The target is preprotein translocase subunit TatB from Haematobacter, possibly a single domain of it.

Target sequence: MWDEDLDARDLRCPLPALRAQKRLARLSPGKVLRVLATDPMARIDIPHFCTETGHRLLESHENGVEITFLIQARG

Starting antibody Fv, numbered sequentially along each chain: VH: QVQLQESGGGLVQPRGSLKLSCAASGFTFRSYTMNWVRQAPGKGLEWVARILKVRFGGATYYADSVRDRFTISRDDSQSMLYLQMNNLKTEDTGIYYCVRFAFDNDKDYWGQGTTLTVSS VL: DIQLTQSPSSLAVSAGEKVTMNCKSSQNLFDPVDKQNFLAWYRQKPGQSPKLLIYWASTRASGVPDRFTGSGSGTDFTLTISSVQAEDLAVYYCKQYLGLVTFGGGTKLEIK

A model of the two together, with the target as the first chain:
């Protein structure tokens, strides 16, 4: 389902995207990073970040204040 | 009114270097991801490089054909985009466009292009 | 690396005729989160910079005439010009932006 976790809860944007950038740069192409966030702006930041970096946003869902993203590292 | 104007093209020998500039106006430059796209004579479009907006840390990305030879950079205080091109090859010959691709709106902005010729 | 293949490479038609051209992607361009196909179409008139016509596969950019229609999903996409005009003499490119950008090889449209 996914290969690594990044806990970015309680971080304000753009920090979840910047932390994800560092982790995704170290992942082999095709590996999936799960990112947990609580800042509502992450709904906008994370999808935009994926589009601009070429990483593929596979899944996004919410449970209460917690937002989960599955991001596949590009080649 | 958004404007992008490239400059710095010219004739260069193989293995030479050249730096292109793009002056941006009419928008908050630091808030936008910027790109270079090139077009060889009589050929199609090829994306070359991208530099992210300040919010996303200004990270840079390159097409494989130019990786380790080209460096994209920006000066947000002067609204300038740059492309440093080293170890030039004849296949780098073409028109180079400064581009702001649509993302938050439905408009692309392209400059007029500046021409690089790499010839012995 | 996502490859785009355009066909035909060129064609010639009379003004007023309907034209279709195709773009095929090596990978599915549909994004299940945004529910959009990351495919755009551009027109490049002789001596000019490219101009965006269509994004999200089927959404016309501002100021683009309604004779231009984008369609398709996944890996197969079509640009249609319902009644070609003289100013449509150009090369047309598809672009994917699901990964880092790549362009198709272009379709050259000539007007007789």
């Amino acid at each position: 389902m996914w290969d690594e976790d990044l806990d970015a809860r309680d971080l304000r944007c753009p920090l979840p995207a910047l932390r994800a950038q560092k982790r995704l740069a170290r992942l082999s192409p095709g590996k999936v990073l799960r990112v947990l966030a609580t800042d509502p702006m992450a709904r906008i930041d994370i999808p935009h970040f994926c589009t601009e970096t070429g990483h593929r946003l596979l899944e996004s869902h919410e449970n209460g204040v917690e937002i989960t993203f599955l991001i596949q590292a590009r080649g | 009114q958004v404007q992008l104007q490239e400059s710095g093209g010219g004739l260069v020998q193989p293995r030479g270097s050249l730096k292109l500039s793009c002056a941006a106006s009419g928008f908050t430059f630091r808030s936008y991801t910027m790109n270079w796209v090139r077009q060889a004579p009589g050929k199609g479009l090829e994306w070359v490089a991208r530099i992210l907006k300040v919010r996303f840390g200004g990270a840079t990305y390159y097409a494989d054909s130019v990786r380790d030879r080209f460096t994209i950079s920006r000066d947000d205080s002067q609204s300038m985009l740059y492309l440093q091109m080293n170890n030039l090859k004849t296949e780098d010959t073409g028109i180079y466009y400064c581009v702001r691709f649509a993302f938050d709106n439905d408009k692309d902005y392209w400059g007029q292009g500046t021409t690089l010729t790499v010839s012995s | 690396d996502i490859q785009l293949t355009q066909s035909p490479s060129s064609l010639a038609v009379s003004a007023g005729e309907k034209v279709t051209m195709n773009c095929k992607s090596s990978q599915n361009l549909f994004d299940p989160v945004d529910k959009q196909n990351f495919l755009a179409w551009y027109r490049q008139k002789p001596g000019q910079s490219p101009k965006l016509l269509i994004y999200w596969a089927s959404t016309r950019a501002s100021g683009v005439p309604d004779r231009f229609t984008g369609s398709g999903s996944g890996t197969d996409f079509t640009l249609t010009i319902s009644s070609v005009q003289a100013e449509d003499l150009a090369v047309y490119y598809c672009k994917q932006y699901l990964g880092l950008v790549t362009f198709g090889g272009g379709t050259k449209l000539e007007i007789k």

Every structure here, and every gain, loss or lack of change, is computed rather than measured.

Problem: VH F56 lies against target D45, H48, F49 and E52. What does the mutation VH F56->Y do?

Solution: Predicted affinity falls, and F56 stays. The variant cannot be placed reliably on the target, so its contacts are unknown. The added hydroxyl may be hard to accommodate where the ring meets the target helix.

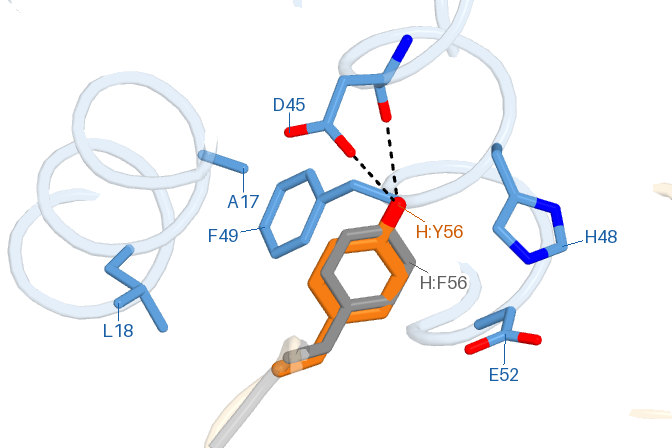
VH F56->Y beside target D45, H48, F49 and E52, with the old side chain gray, the new one orange and target residues blue. Only one of the repeated predictions is pictured each time, with dashes for its possible hydrogen bonds; only those that persist from model to model count as bonds in the text.

Problem: VH L52, in CDR-H2, rests against target E52. How does VH L52->I fare?

Solution: This design is a much poorer predicted binder, with no dependable pose, and is dropped. Both side chains are hydrophobic and equal in size, so shape probably matters: isoleucine branches closer to the backbone.

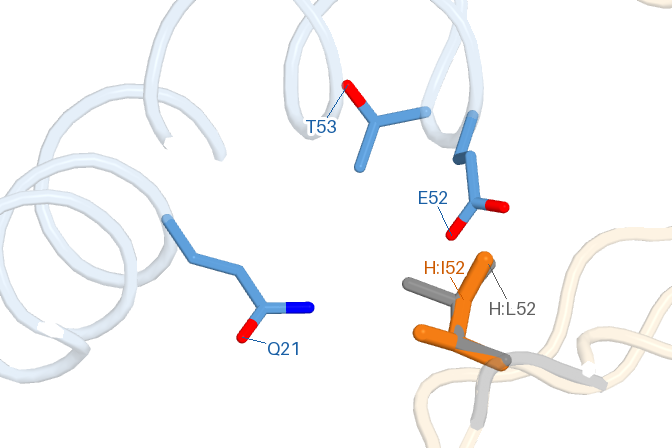
VH L52->I, laid onto the earlier pose, with target Q21, E52 and T53.

Problem: VL G99, in CDR-L3, only grazes target G54. What follows from VL G99->Q?

Solution: Predicted binding is essentially unchanged, so G99 remains. Glutamine settles against the target loop at G54, but this extra contact apparently offers little net benefit.

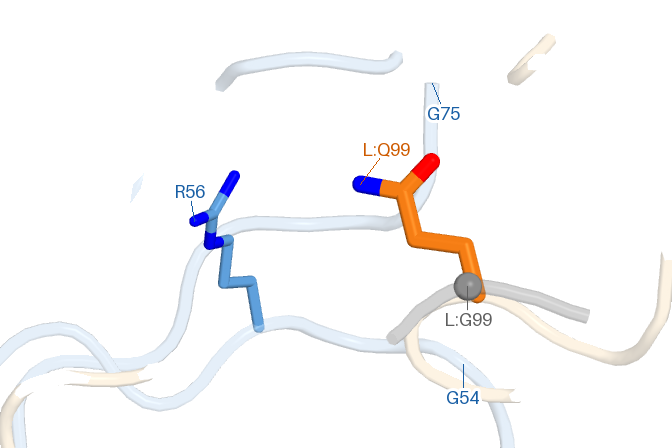
VL G99->Q near target G54, R56 and G75.

Problem: VH A59, VH D104 and VL D31 lightly brush target Q21, H48 and L57, respectively. What happens with VH A59->T / VH D104->L / VL D31->W?

Solution: Predicted affinity rises, and this becomes the best design so far. VH T59 hydrogen-bonds to target Q21, while VH L104 has no consistent target contact. VL W31 covers the target strand at R56, L57 and L58 and hydrogen-bonds to the L57 backbone. The threonine hydroxyl and the broad indole ring may both help, but no single mutation can be credited.

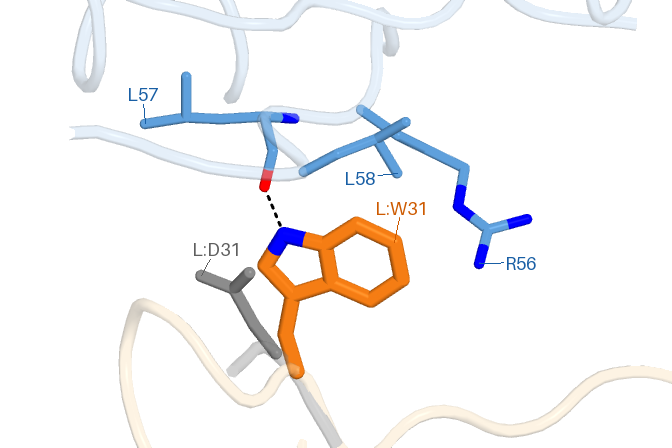
VL D31->W with target R56, L57 and L58.

Problem: VH T33, in CDR-H1, touches target E52 and hydrogen-bonds to it. How does VH T33->Y compare with the best design so far?

Solution: Predicted binding is sharply reduced, and T33 is retained. No reliable pose emerges. Tyrosine also has a hydroxyl, but holds it much farther out, probably beyond the spot where it could serve E52.

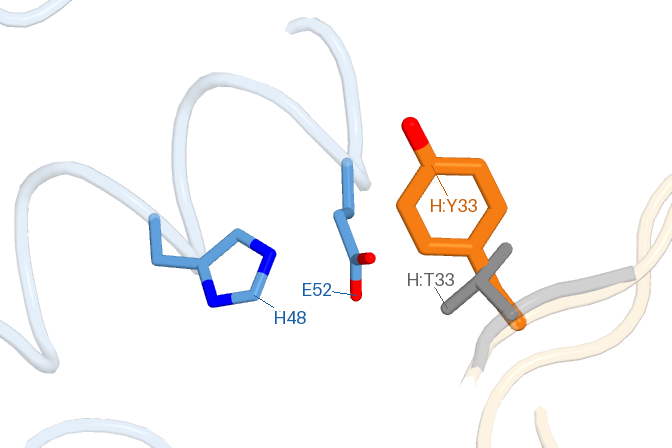
VH T33->Y, laid onto the earlier pose, near target H48 and E52.

Problem: VH L52 contacts target E52, while VL Q27 and VL G99 just reach target R56 and G54, respectively. What comes of VH L52->K / VL Q27->T / VL G99->D?

Solution: Predicted affinity falls steeply, and none of the mutations is kept. The complex is too uncertain to interpret. Losing L52 is a plausible cause, given the isoleucine result, though the VL changes could contribute.

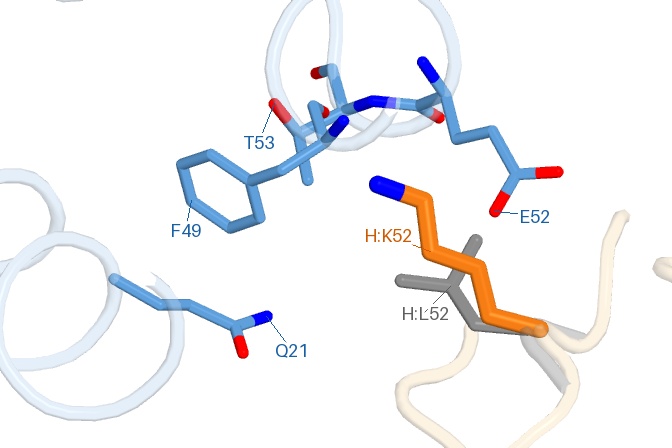
VH L52->K, laid onto the earlier pose, with target Q21, F49, E52 and T53.

Problem: VH L52 and VH F56 both meet target E52, with F56 also against D45, H48 and F49, and VL L100 leans on target R74. What is the effect of VH L52->M / VH F56->S / VL L100->E?

Solution: The result is a far poorer predicted binder, which is set aside. Its placement is unresolved. Glutamate could in principle pair with R74, but serine cannot fill the space of a phenyl ring. That loss may dominate, although the effects cannot be separated.

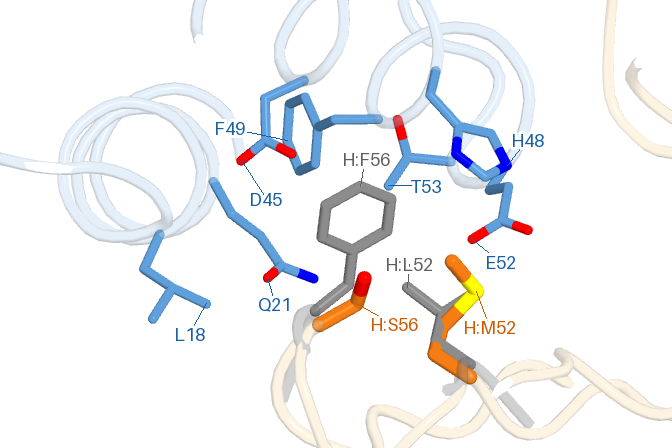
VH L52->M / VH F56->S, laid onto the earlier pose, with target D45, H48, F49 and E52.

Problem: VH L52 offers an aliphatic surface to target E52. What does VH L52->Y change?

Solution: Predicted binding is reduced, so leucine stays. The antibody adopts a different pose, in which Y52 lies against target P14 and D45 and hydrogen-bonds to D45. The ring may not fit the original arrangement, and the new contacts seem not to make up for leaving it.

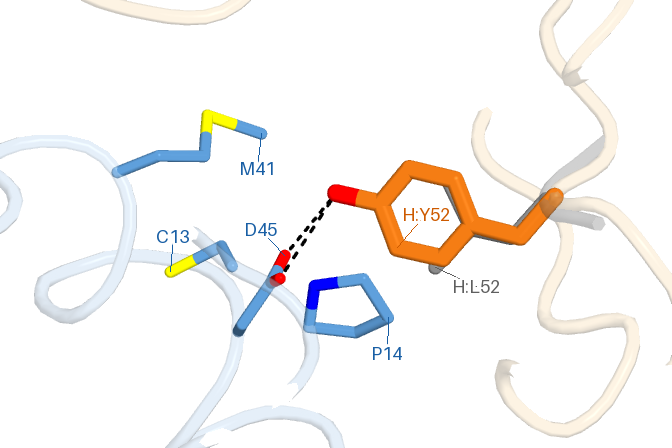
VH L52->Y, with the old binder laid onto the new pose, near target C13, P14, M41 and D45.

Problem: VH F56 sits on target D45, H48, F49 and E52, VH F103 on H48 and T51, and VL L100 on R74. How does VH F56->N / VH F103->Y / VL L100->R perform?

Solution: There is a large fall in predicted affinity, and the design is discarded. No trustworthy pose is available. Asparagine gives up the aromatic surface at VH 56, and arginine may repel target R74, but neither explanation is tested alone.

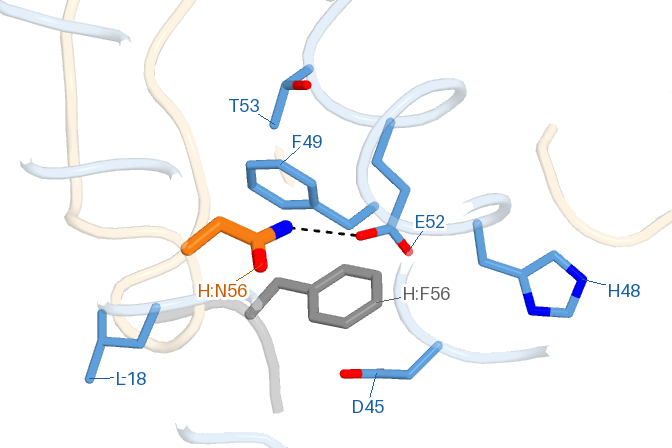
VH F56->N among target D45, H48, F49 and E52.

Problem: VL F38, in CDR-L1, makes only glancing contact with target T51. What does VL F38->W do?

Solution: Predicted affinity falls, and F38 is kept. Tryptophan does make fuller contact with T51, so the contacts do not explain the loss.

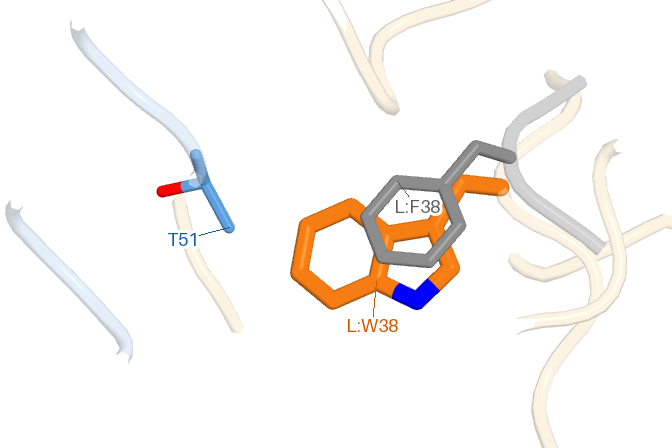
VL F38->W beside target T51.

Problem: VH R55, in CDR-H2, lies along target P14 and forms a salt bridge with target D45. What follows from VH R55->E?

Solution: Predicted binding is greatly reduced, and the mutation is dropped. Although no firm pose is found, charge offers a likely reason: glutamate would replace the salt bridge with repulsion between carboxylates.

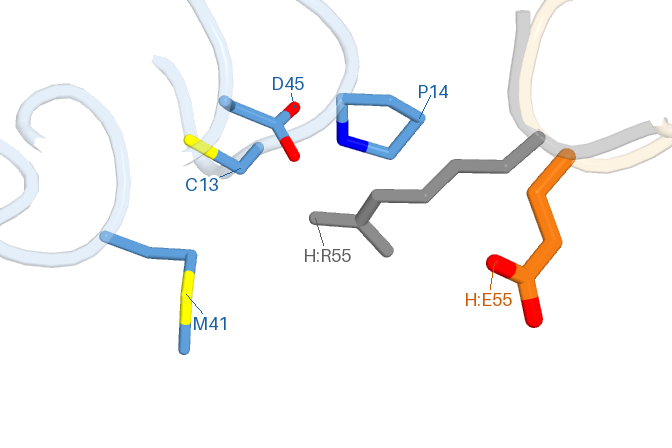
VH R55->E, laid onto the earlier pose, near target C13, P14, M41 and D45.

Problem: VH F103, in CDR-H3, presses against target H48 and T51. How does VH F103->P fare?

Solution: Predicted binding is about the same, and F103 remains. Proline only skims T51. Meanwhile VL V33 gains contact with target L58, and VL W31 loses its packing against target L57. Either the ring at VH 103 contributes little, or small shifts elsewhere compensate.

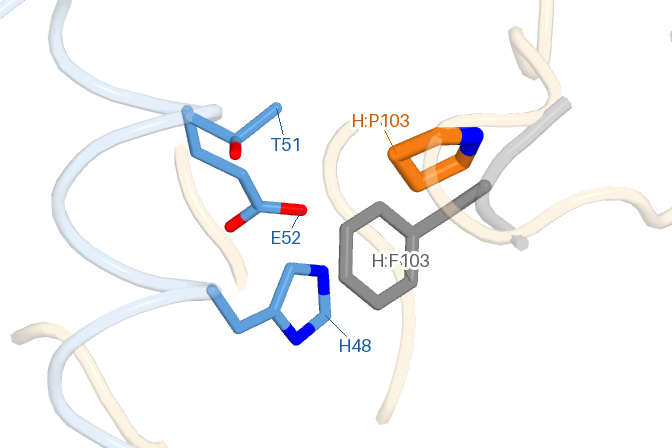
VH F103->P with target H48, T51 and E52.

Problem: VL D34, in CDR-L1, has no persistent contact with the target. What happens with VL D34->Q?

Solution: This is a better predicted binder and becomes the best design so far. Q34 comes only marginally into contact with target P47 and L57, which hardly explains the gain. A neutral amide may suit those nonpolar neighbors better than a carboxylate.

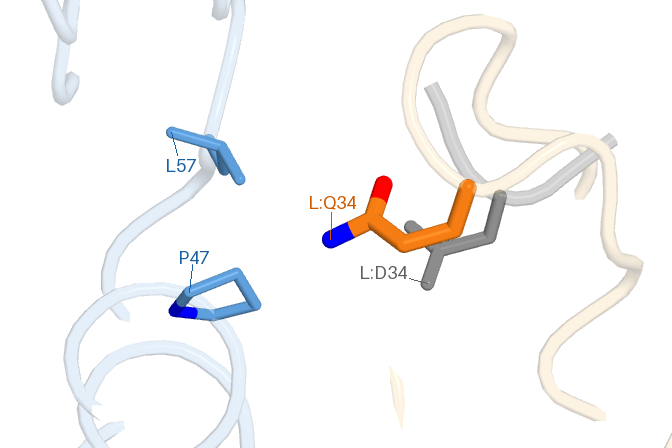
VL D34->Q near target P47 and L57.

Problem: VH R55 still touches target P14 and pairs with the charge of target D45. What is the effect of VH R55->Y?

Solution: Predicted affinity rises, and the mutation is carried forward. Y55 fits against target C13, P14 and D45 and hydrogen-bonds to D45, while VL F38 now rests on target T51. A positive charge thus seems unnecessary. Arginine and tyrosine can both donate a hydrogen bond to D45, unlike charged glutamate, and the ring probably packs better against the target loop.

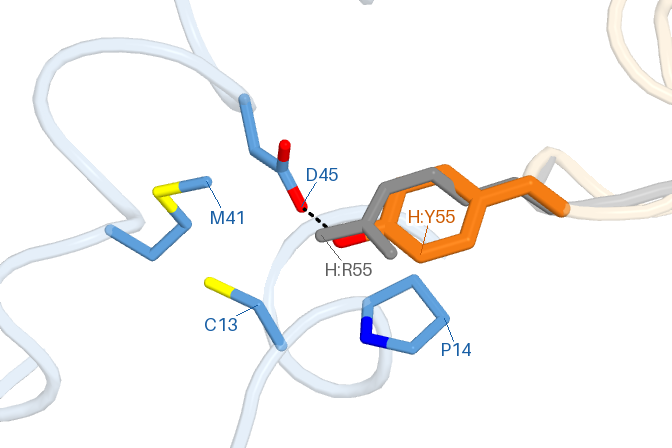
VH R55->Y with target C13, P14, M41 and D45.

Problem: In the best design so far, VL W31 spreads across target R56, L57 and L58. What does VL W31->Q do?

Solution: Predicted binding is improved, and Q31 is kept. It hydrogen-bonds to the backbone of target L57, and its neighbors gain packing: VL P32 against target L58, VL V33 against S60 and VL Q34 against P47. The slimmer side chain may let CDR-L1 as a whole sit closer to the target.

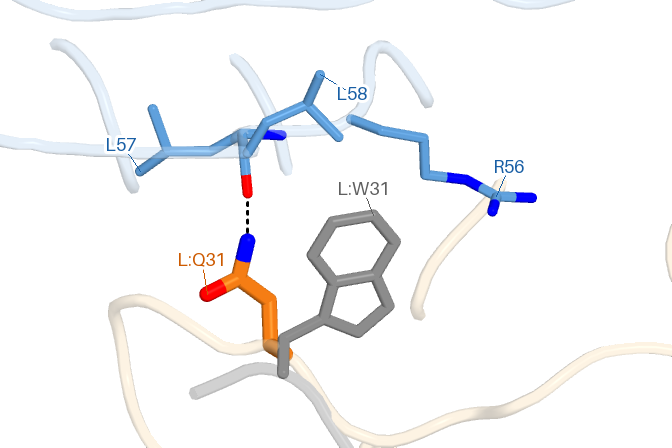
VL W31->Q beside target R56, L57 and L58.

The best design overall carries VH R55->Y / VH A59->T / VH D104->L / VL D31->Q / VL D34->Q. It is a far better predicted binder than the starting antibody, and its interface is modelled with confidence.

Final sequence: VH: QVQLQESGGGLVQPRGSLKLSCAASGFTFRSYTMNWVRQAPGKGLEWVARILKVYFGGTTYYADSVRDRFTISRDDSQSMLYLQMNNLKTEDTGIYYCVRFAFLNDKDYWGQGTTLTVSS VL: DIQLTQSPSSLAVSAGEKVTMNCKSSQNLFQPVQKQNFLAWYRQKPGQSPKLLIYWASTRASGVPDRFTGSGSGTDFTLTISSVQAEDLAVYYCKQYLGLVTFGGGTKLEIK

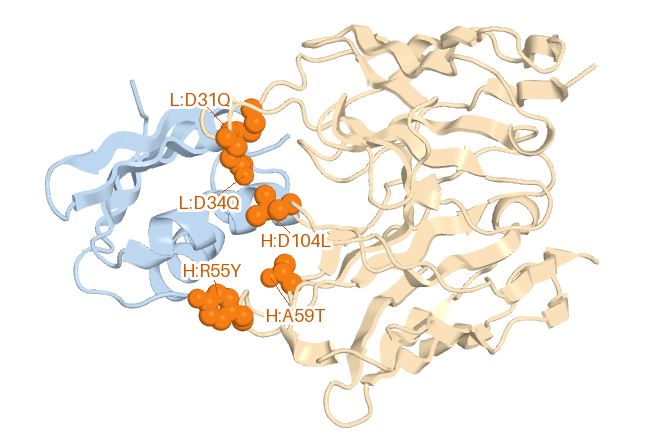
The whole final complex, with the target pale blue, the binder pale orange and side chains that differ from the start as orange spheres.

The predictions favor a binder that fits closely around the target helix running from D45 to T53. Target E52 is central: VH T33 hydrogen-bonds to it, VH R50 bonds to its backbone, and VH L52 and F56 lie against it. Among the residues tried, the preferred choices are a small hydroxyl side chain at VH 33, leucine at VH 52 and an unsubstituted phenyl ring at VH 56. VH 55 does best with an aromatic hydrogen-bond donor that reaches both target P14 and D45. VH T59 adds a bond to target Q21, though its separate value is untested.

Along the target strand from R56 to S60, the predictions favor contact spread across CDR-L1, with glutamine at VL 31 bonding to the backbone, VL P32 and V33 supplying nonpolar packing, and neutral glutamine at VL 34 beside target P47. VL 99 and VH 103 each tolerate the one mutation tested there alone. The changes to avoid are an acid facing target D45, larger rings at VH 33 or VL 38, and even conservative replacements of VH L52 or F56.